Engineer: The target is 7,8-dihydroneopterin aldolase from the PVC group: MESKMDRIFIVDLKVMSLIGVYPEERESPQPLLINVALSCDLHAAGQSDVLEDTIDYHQLERSIVALVEESQVELLEVLAEQIAVLGLADMRVKEVVVRIEKTGALDASRAAAVEVIREQR

The starting nanobody is: QVQLVESGGGLVQPRGSLRLSCAASGFKSRIIVSSWYRQAPGKEREMVSTIFAIFNNTNYSDSVKGRFTISRDNAKNTVYLHMNSLKPEDTAVYYCNALDSGLIPWGQGTQVTVSS

Predicted starting complex, target first:
């Protein structure tokens, strides 16, 4: 699965979300830590210095925040799929990796986490 | 129940124009991204254009760039695809898709046929 393509990262995005299946989790938001990696060719933007030649990661970050803050899904897997859809909505993205950590979800572990890997079709 | 209804397809001459509409209802939260896809007979469904609610950024496949324009009307909760300079290769069923904080099924699509 090693990619030879360049990548853009959104690193350690912190956002509050209603997430989880237990009643107390449905009543108050909890913090999630989200990491996104986008595989795409950065050569053109590196030559042109023009935003249109790259992925607008600010737009993407804001879209992820809007999605997650309004989310009422219960499973991290569903949220990760939806964030992957956002990452792949720019057709130049060939692959997206979404990792979501639910900190404090486990008694003896720092976090529960899911990671999904999705390719452009 | 979340529903997406495509309309505006039809039979059109080469180099003609059409405007497709995607009306959305029943969403639990605001729509974050909307996309148009198309599927020609015997081919895989392909993404044509995308519009994000944040900053209204748009994205187009190379095959339609410069000819198609995606837009949205927030008041009507509707997304449009303005198709100009149509070619026989644009013949397909066109589907819209939208993402909010829930799971959203596909609509039935609208047929666009460009005569050869």
């Amino acid at each position: 699965m090693e990619s030879k393509m360049d990548r853009i990262f959104i690193v350690d995005l912190k956002v509050m979300s209603l997430i989880g299946v237990y009643p107390e989790e449905r009543e108050s938001p909890q913090p999630l830590l989200i990491n996104v990696a986008l595989s795409c060719d950065l050569h053109a933007a590196g030559q042109s210095d023009v935003l249109e030649d790259t992925i607008d990661y600010h737009q993407l970050e804001r879209s992820i925040v809007a999605l997650v803050e309004e989310s009422q899904v219960e499973l991290l897997e569903v949220l990760a799929e939806q964030i992957a859809v956002l990452g792949l909505a720019d057709m130049r993205v060939k692959e997206v990796v979404v990792r979501i950590e639910k900190t404090g979800a486990l008694d003896a572990s720092r976090a529960a986490a899911v990671e999904v890997i999705r390719e452009q079709r | 129940q979340v529903q997406l209804v495509e309309s505006g397809g039809g039979l059109v001459q080469p180099r003609g124009s059409l405007r497709l509409s995607c009306a959305a209802s029943g969403f639990k939260s605001r729509i974050i991204v909307s996309s148009w896809y198309r599927q020609a007979p015997g081919k895989e469904r392909e993404m044509v254009s995308t519009i994000f609610a944040i900053f209204n950024n748009t994205n187009y496949s190379d095959s339609v760039k410069g000819r198609f324009t995606i837009s949205r009307d927030n008041a009507k909760n509707t997304v449009y695809l303005h198709m100009n300079s149509l070619k026989p290769e644009d013949t397909a069923v066109y589907y819209c898709n939208a993402l909010d904080s829930g799971l959203i099924p596909w609509g039935q699509g609208t047929q666009v046929t460009v005569s050869s």

Where does it sit?

Analyst: On a helical surface including target Gln59, Ser63, Leu67, Glu70, Leu86 and Ala89, bordered by loop residues such as Asp56, Asp90 and Met91. All structures and outcomes here are computed, with no experiment behind them. Numbering runs sequentially along each chain, not by an antibody scheme.

Engineer: Each step makes swaps in the parent, the best nanobody so far. What happens with Arg30 to Lys and Phe52 to Met?

Analyst: The variant scores far below the parent. In CDR1, Arg30 forms a salt bridge with target Glu70, while Phe52 in CDR2 rests against target Gln59 and Ala89. Lys keeps the charge and Met stays hydrophobic, yet the model cannot place the variant reliably, so neither swap can be singled out.

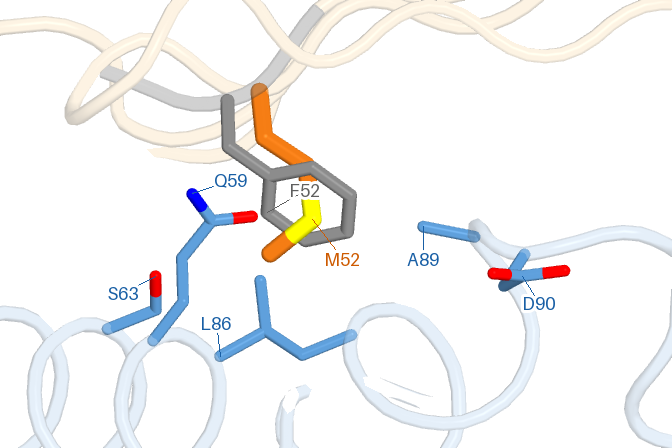
Phe52 to Met near target Gln59 and Ala89, with the old side chain gray, the new one orange and target residues blue. In every panel, a dashed line is a polar contact in that particular model; a bond that most other predictions lack is treated as absent in the text.

Engineer: And Ile54 to Ser with Ser101 to Asn?

Analyst: Binding is much less likely, by the model, and the pose is uncertain. Ile54 in CDR2 lies against target Arg62 and Ser63, and Ser101 in CDR3 hydrogen-bonds to target Glu70 and Gln82. Lost hydrophobic bulk or crowding by Asn could be responsible.

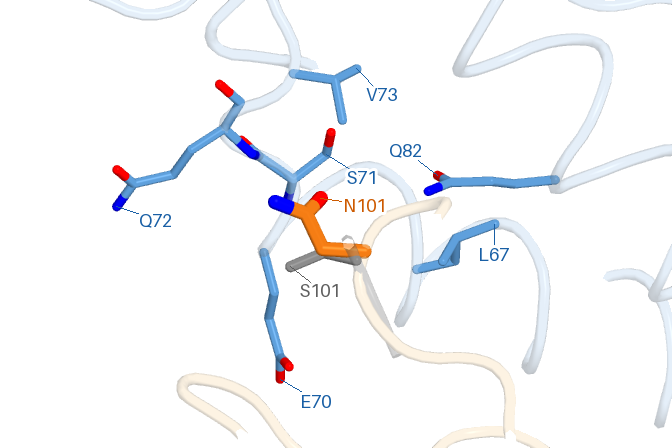
Ser101 to Asn, laid onto the parent's pose, near target Glu70, Ser71 and Gln82.

Engineer: What about Val33 to Leu and Gly102 to Asp?

Analyst: Predicted binding is stronger, and this becomes the parent. Leu33 in CDR1 keeps valine's contact with target Leu86 and also reaches Ala89, plausibly filling that hydrophobic patch better. Asp102 in CDR3 loses glycine's backbone hydrogen bond to target Gln82. Neighboring contacts shift too, so the credit belongs to the pair.

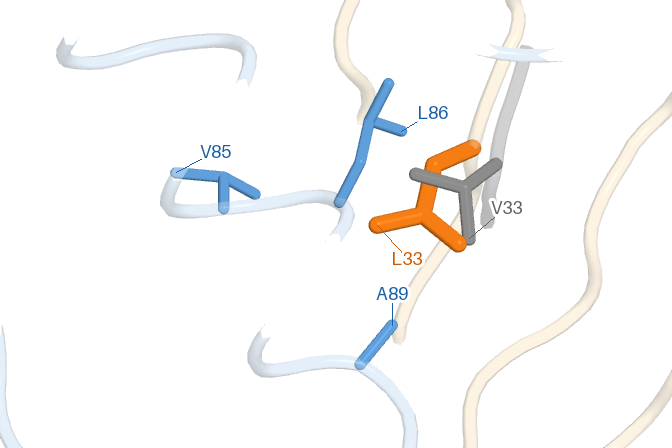
Val33 to Leu beside target Val85, Leu86 and Ala89.

Engineer: How about Asp100 to Ser and Ser101 to Ala, both in CDR3?

Analyst: Together they are expected to help, and both carry forward. In the parent, both positions only graze target Gln82. Ser100 stays peripheral, while Ala101 settles against target Glu70, although binder Arg30 loses its salt bridge. Removing a negative charge from a loop near that glutamate may contribute.

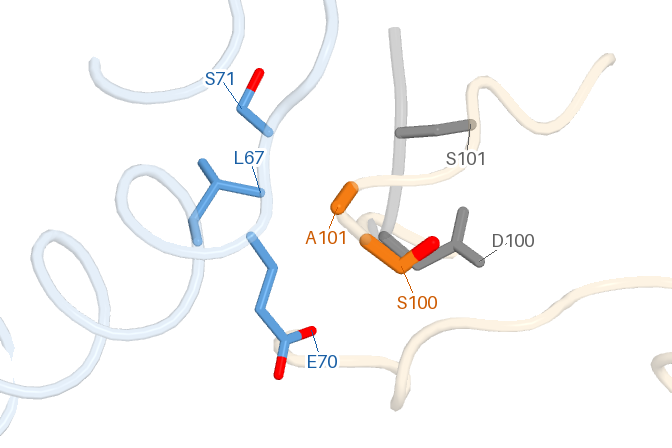
Asp100 to Ser and Ser101 to Ala near target Leu67, Glu70 and Ser71, with the old binder laid onto the new pose.

Engineer: Phe52 to Leu with Ala101 to Lys?

Analyst: That scores far below the parent. Phe52 spans target Gln59, Ser63 and Ala89, whereas Leu merely brushes Ser63 and Leu86. Lys101 still touches target Glu70 but forms no salt bridge, so it seems to offer little in exchange for the lost packing.

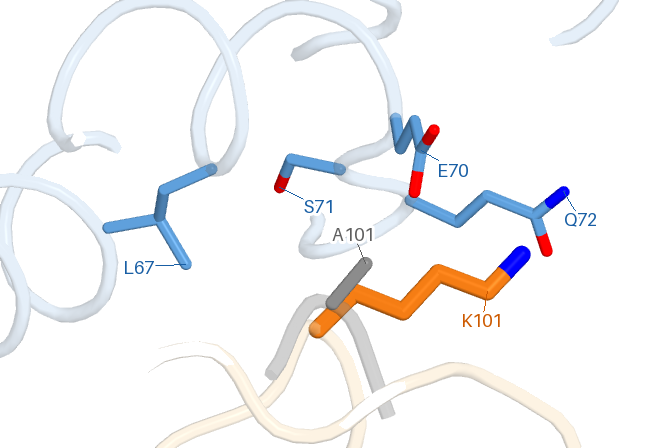
Ala101 to Lys near target Leu67, Glu70 and Ser71.

Engineer: What do Phe52 to Thr and Ile54 to Phe do?

Analyst: Predicted binding is about level, so the parent stays. Thr52 retains only target Gln59, while Phe54 adds target Ala66 to isoleucine's contacts with Arg62 and Ser63. The new ring may compensate for the one removed.

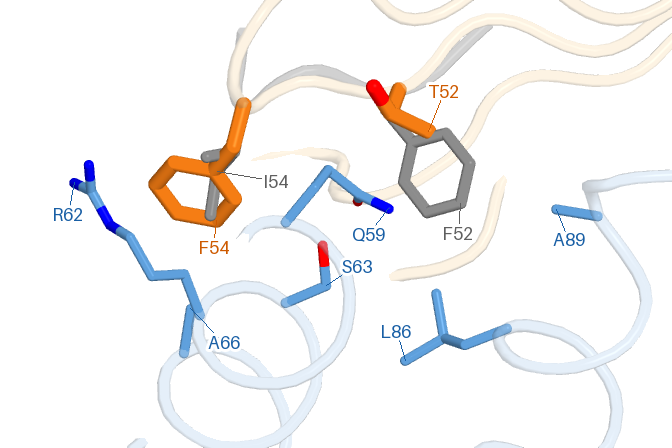
Phe52 to Thr and Ile54 to Phe near target Gln59, Arg62, Ser63 and Ala66.

Engineer: And Ala101 to Leu with Leu103 to Asp?

Analyst: They are expected to hurt badly. Leu101 extends beyond target Glu70 to Leu67 and Ser71, but binder Ile32 and Leu99 lose their hold on Leu67, perhaps displaced. Asp103 in CDR3 also gives up leucine's hydrophobic contact with target Val73.

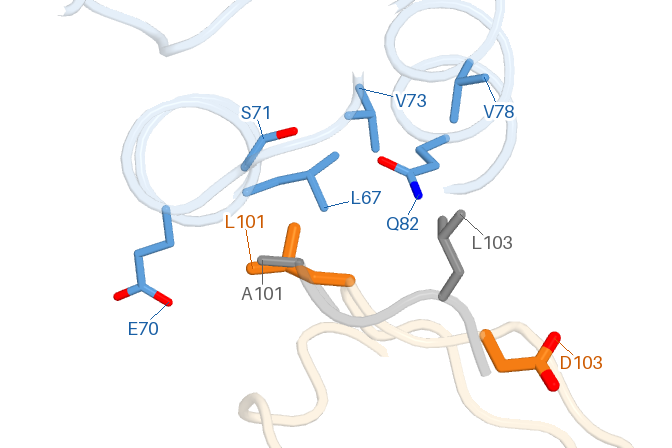
Ala101 to Leu and Leu103 to Asp near target Leu67, Glu70 and Val73.

Engineer: What about Ser29 to Gly and Leu99 to Pro?

Analyst: Predicted binding is weaker. Leu99 in CDR3 covers target Leu67, Gln82, Val85 and Leu86; compact proline misses both leucines, a likely cost. Gly29 in CDR1 loses only serine's faint contact with target Glu70.

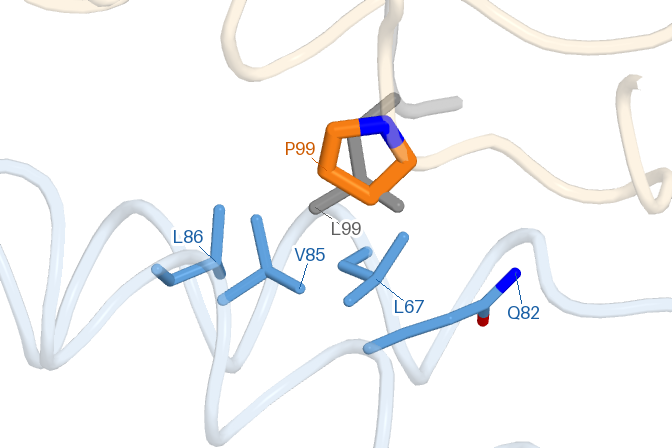
Leu99 to Pro beside target Leu67, Gln82, Val85 and Leu86.

Engineer: Ser34 to Val with Asn57 to His?

Analyst: It scores about the same and is not kept. Position 34 in CDR1 has no lasting target contact either way. His57 in CDR2 still leans on target Gln59 without asparagine's hydrogen bond, a loss perhaps offset by binder Phe55 reaching target Arg62.

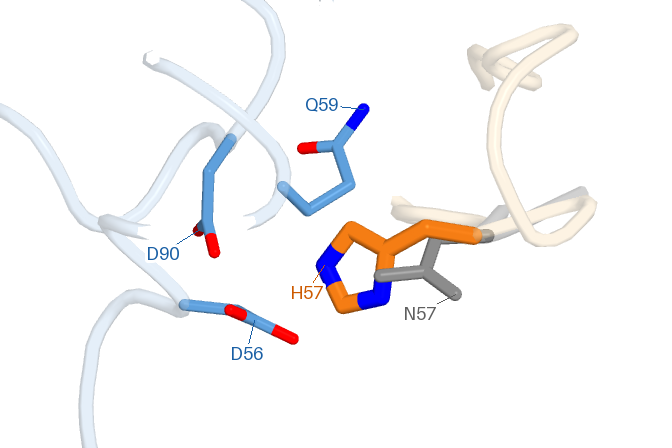
Asn57 to His near target Asp56, Gln59 and Asp90.

Engineer: How do Leu33 to Gln and Asn59 to Lys fare?

Analyst: By the model, this variant is far less likely to bind. Polar Gln33 keeps target Leu86 but loses Ala89. Lys59 in CDR2 trades asparagine's hydrogen bond to the target Ala89 backbone for a salt bridge with Asp90, but approaches the target's positively charged Arg92. Binder Thr50 loses its bond to Ala89 too. Repulsion and a looser fit may outweigh the new bridge.

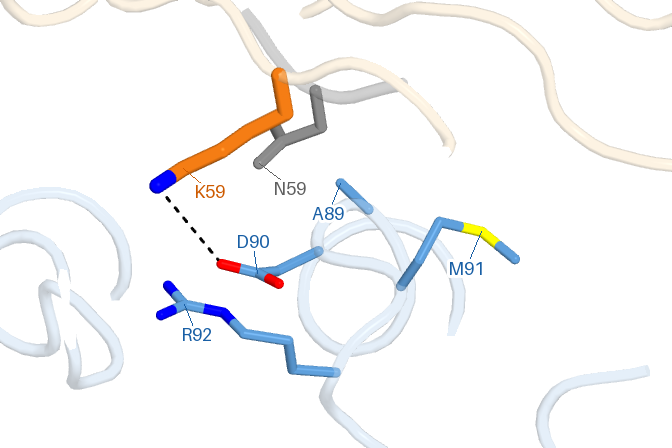
Asn59 to Lys near target Ala89, Asp90 and Arg92.

Engineer: And Ile32 to Val with Ala101 to Leu?

Analyst: This step scores below the parent. In CDR1, the shorter Val32 keeps target Ser63 and Leu67 but loses Ala66. Leu101 again reaches target Leu67 as binder Leu99 loses it, suggesting that they compete for space.

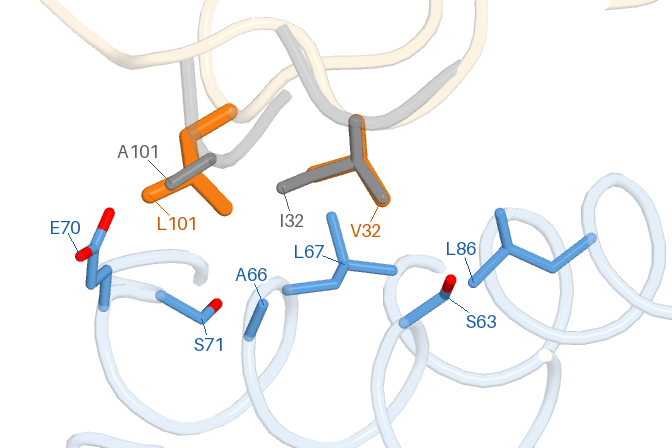
Ile32 to Val and Ala101 to Leu near target Ala66, Leu67 and Glu70.

Engineer: What about Leu33 to Lys and Phe52 to Trp?

Analyst: Predicted binding is far weaker, with no dependable pose. Lys would put a charge where leucine meets target Leu86 and Ala89, and Trp might overfill phenylalanine's space, but both explanations are inferences.

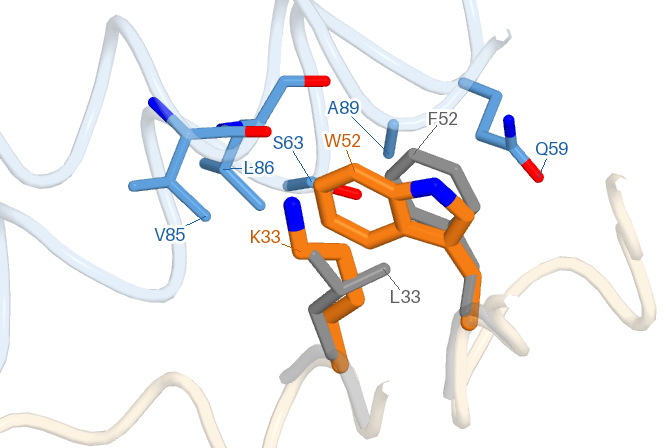
Leu33 to Lys and Phe52 to Trp, laid onto the parent's pose, near target Gln59, Leu86 and Ala89.

Engineer: Leu33 to Ile with Phe55 to Leu?

Analyst: The pair is expected to hurt. Ile33 preserves the contacts with target Leu86 and Ala89. In CDR2, Phe55 lies against target His58 and Gln59, but Leu reaches only Gln59, which hints that the broad ring is useful.

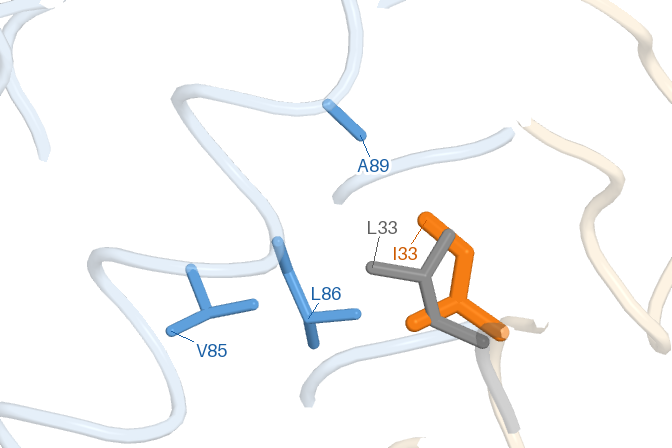
Leu33 to Ile beside target Val85, Leu86 and Ala89.

Engineer: How about Asn56 to Gly and Asn59 to Ser, both in CDR2?

Analyst: This variant scores above the parent and replaces it. Ser59 stays against target Asp90 but leaves Ala89, hydrogen-bonding to the Met91 backbone instead. Asn56 has no steady contact and Gly only skims target Gln59, so any benefit there may come from backbone freedom. Binder Ser29 also gains a hydrogen bond to target Glu70.

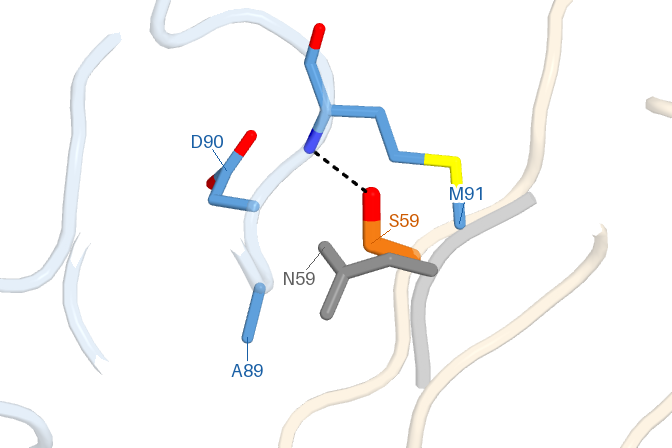
Asn59 to Ser beside target Ala89, Asp90 and Met91.

Engineer: And Phe55 to Leu with Leu99 to Arg?

Analyst: Binding becomes much less likely, by the model, and the pose changes. Arg99 leaves target Leu67, Gln82 and Leu86, hydrogen-bonding to Gln120 and the Leu88 backbone. Position 55 moves from target His58 and Gln59 to Arg62, Ser63 and Ala66. The hydrophobic patch probably accommodates a charge poorly.

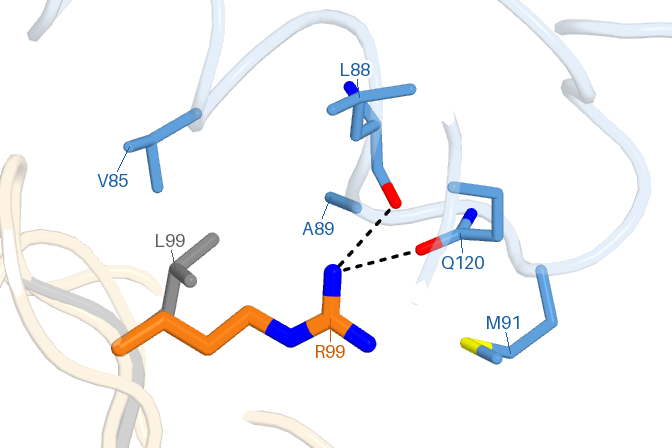
Leu99 to Arg near target Val85, Leu88 and Gln120, with the old binder laid onto the new pose.

Engineer: What do Thr50 to Asp and Asn57 to Ser do?

Analyst: They weaken predicted binding. Ser57 preserves the hydrogen bond to target Asp56 and adds one from its backbone to Gln59. Asp50 in CDR2 still touches target Ala89 but loses threonine's bond to its backbone, plausibly because a carboxylate cannot donate a hydrogen bond.

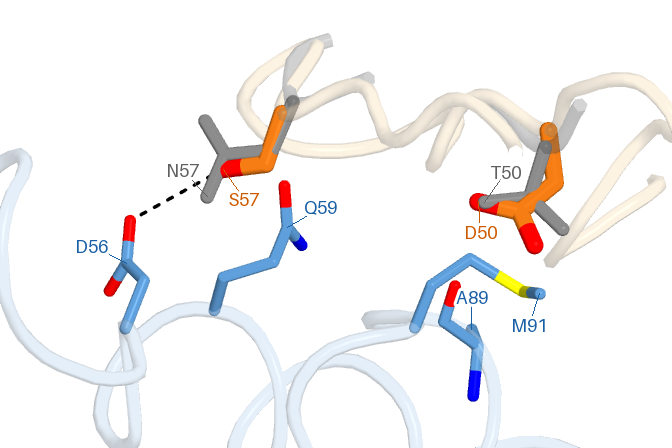
Thr50 to Asp and Asn57 to Ser near target Asp56, Gln59 and Ala89.

Engineer: Which design comes out best overall?

Analyst: The one carrying Val33 to Leu, Asn56 to Gly, Asn59 to Ser, Asp100 to Ser, Ser101 to Ala and Gly102 to Asp. It scores far above the start, with a confidently predicted interface: QVQLVESGGGLVQPRGSLRLSCAASGFKSRIILSSWYRQAPGKEREMVSTIFAIFGNTSYSDSVKGRFTISRDNAKNTVYLHMNSLKPEDTAVYYCNALSADLIPWGQGTQVTVSS

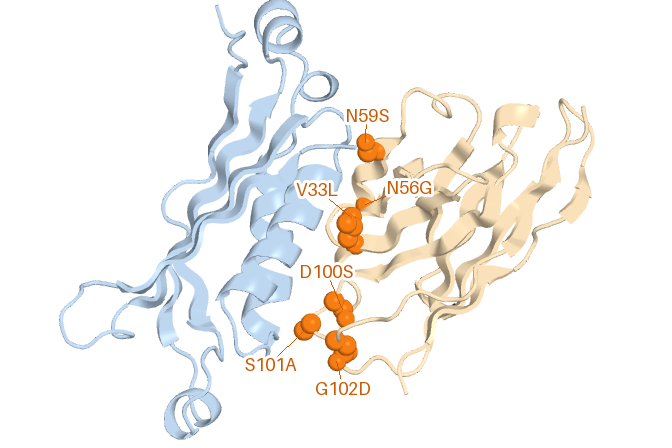
The whole final complex, with the target pale blue, the binder pale orange and side chains that differ from the start as orange spheres.

Engineer: So what does this target want from a binder?

Analyst: The swaps come in pairs, so individual preferences are inferred. The predictions favor aliphatic side chains at binder Ile32, Leu33 and Leu99, covering target Leu67, Val85, Leu86 and Ala89. They favor aromatic packing from Phe52 and Phe55 around target Gln59, though Thr52 is tolerated alongside Phe54. Neutral polar Thr50 and Ser59 supply hydrogen bonds to the target backbone, and a small Ala101 leaves room for Leu99.

They disfavor charged or polar residues on the hydrophobic patch, shorter side chains at binder positions 32 and 99, bulk at 101, Asp at 50 or 103, and Lys at 59 beside target Arg92.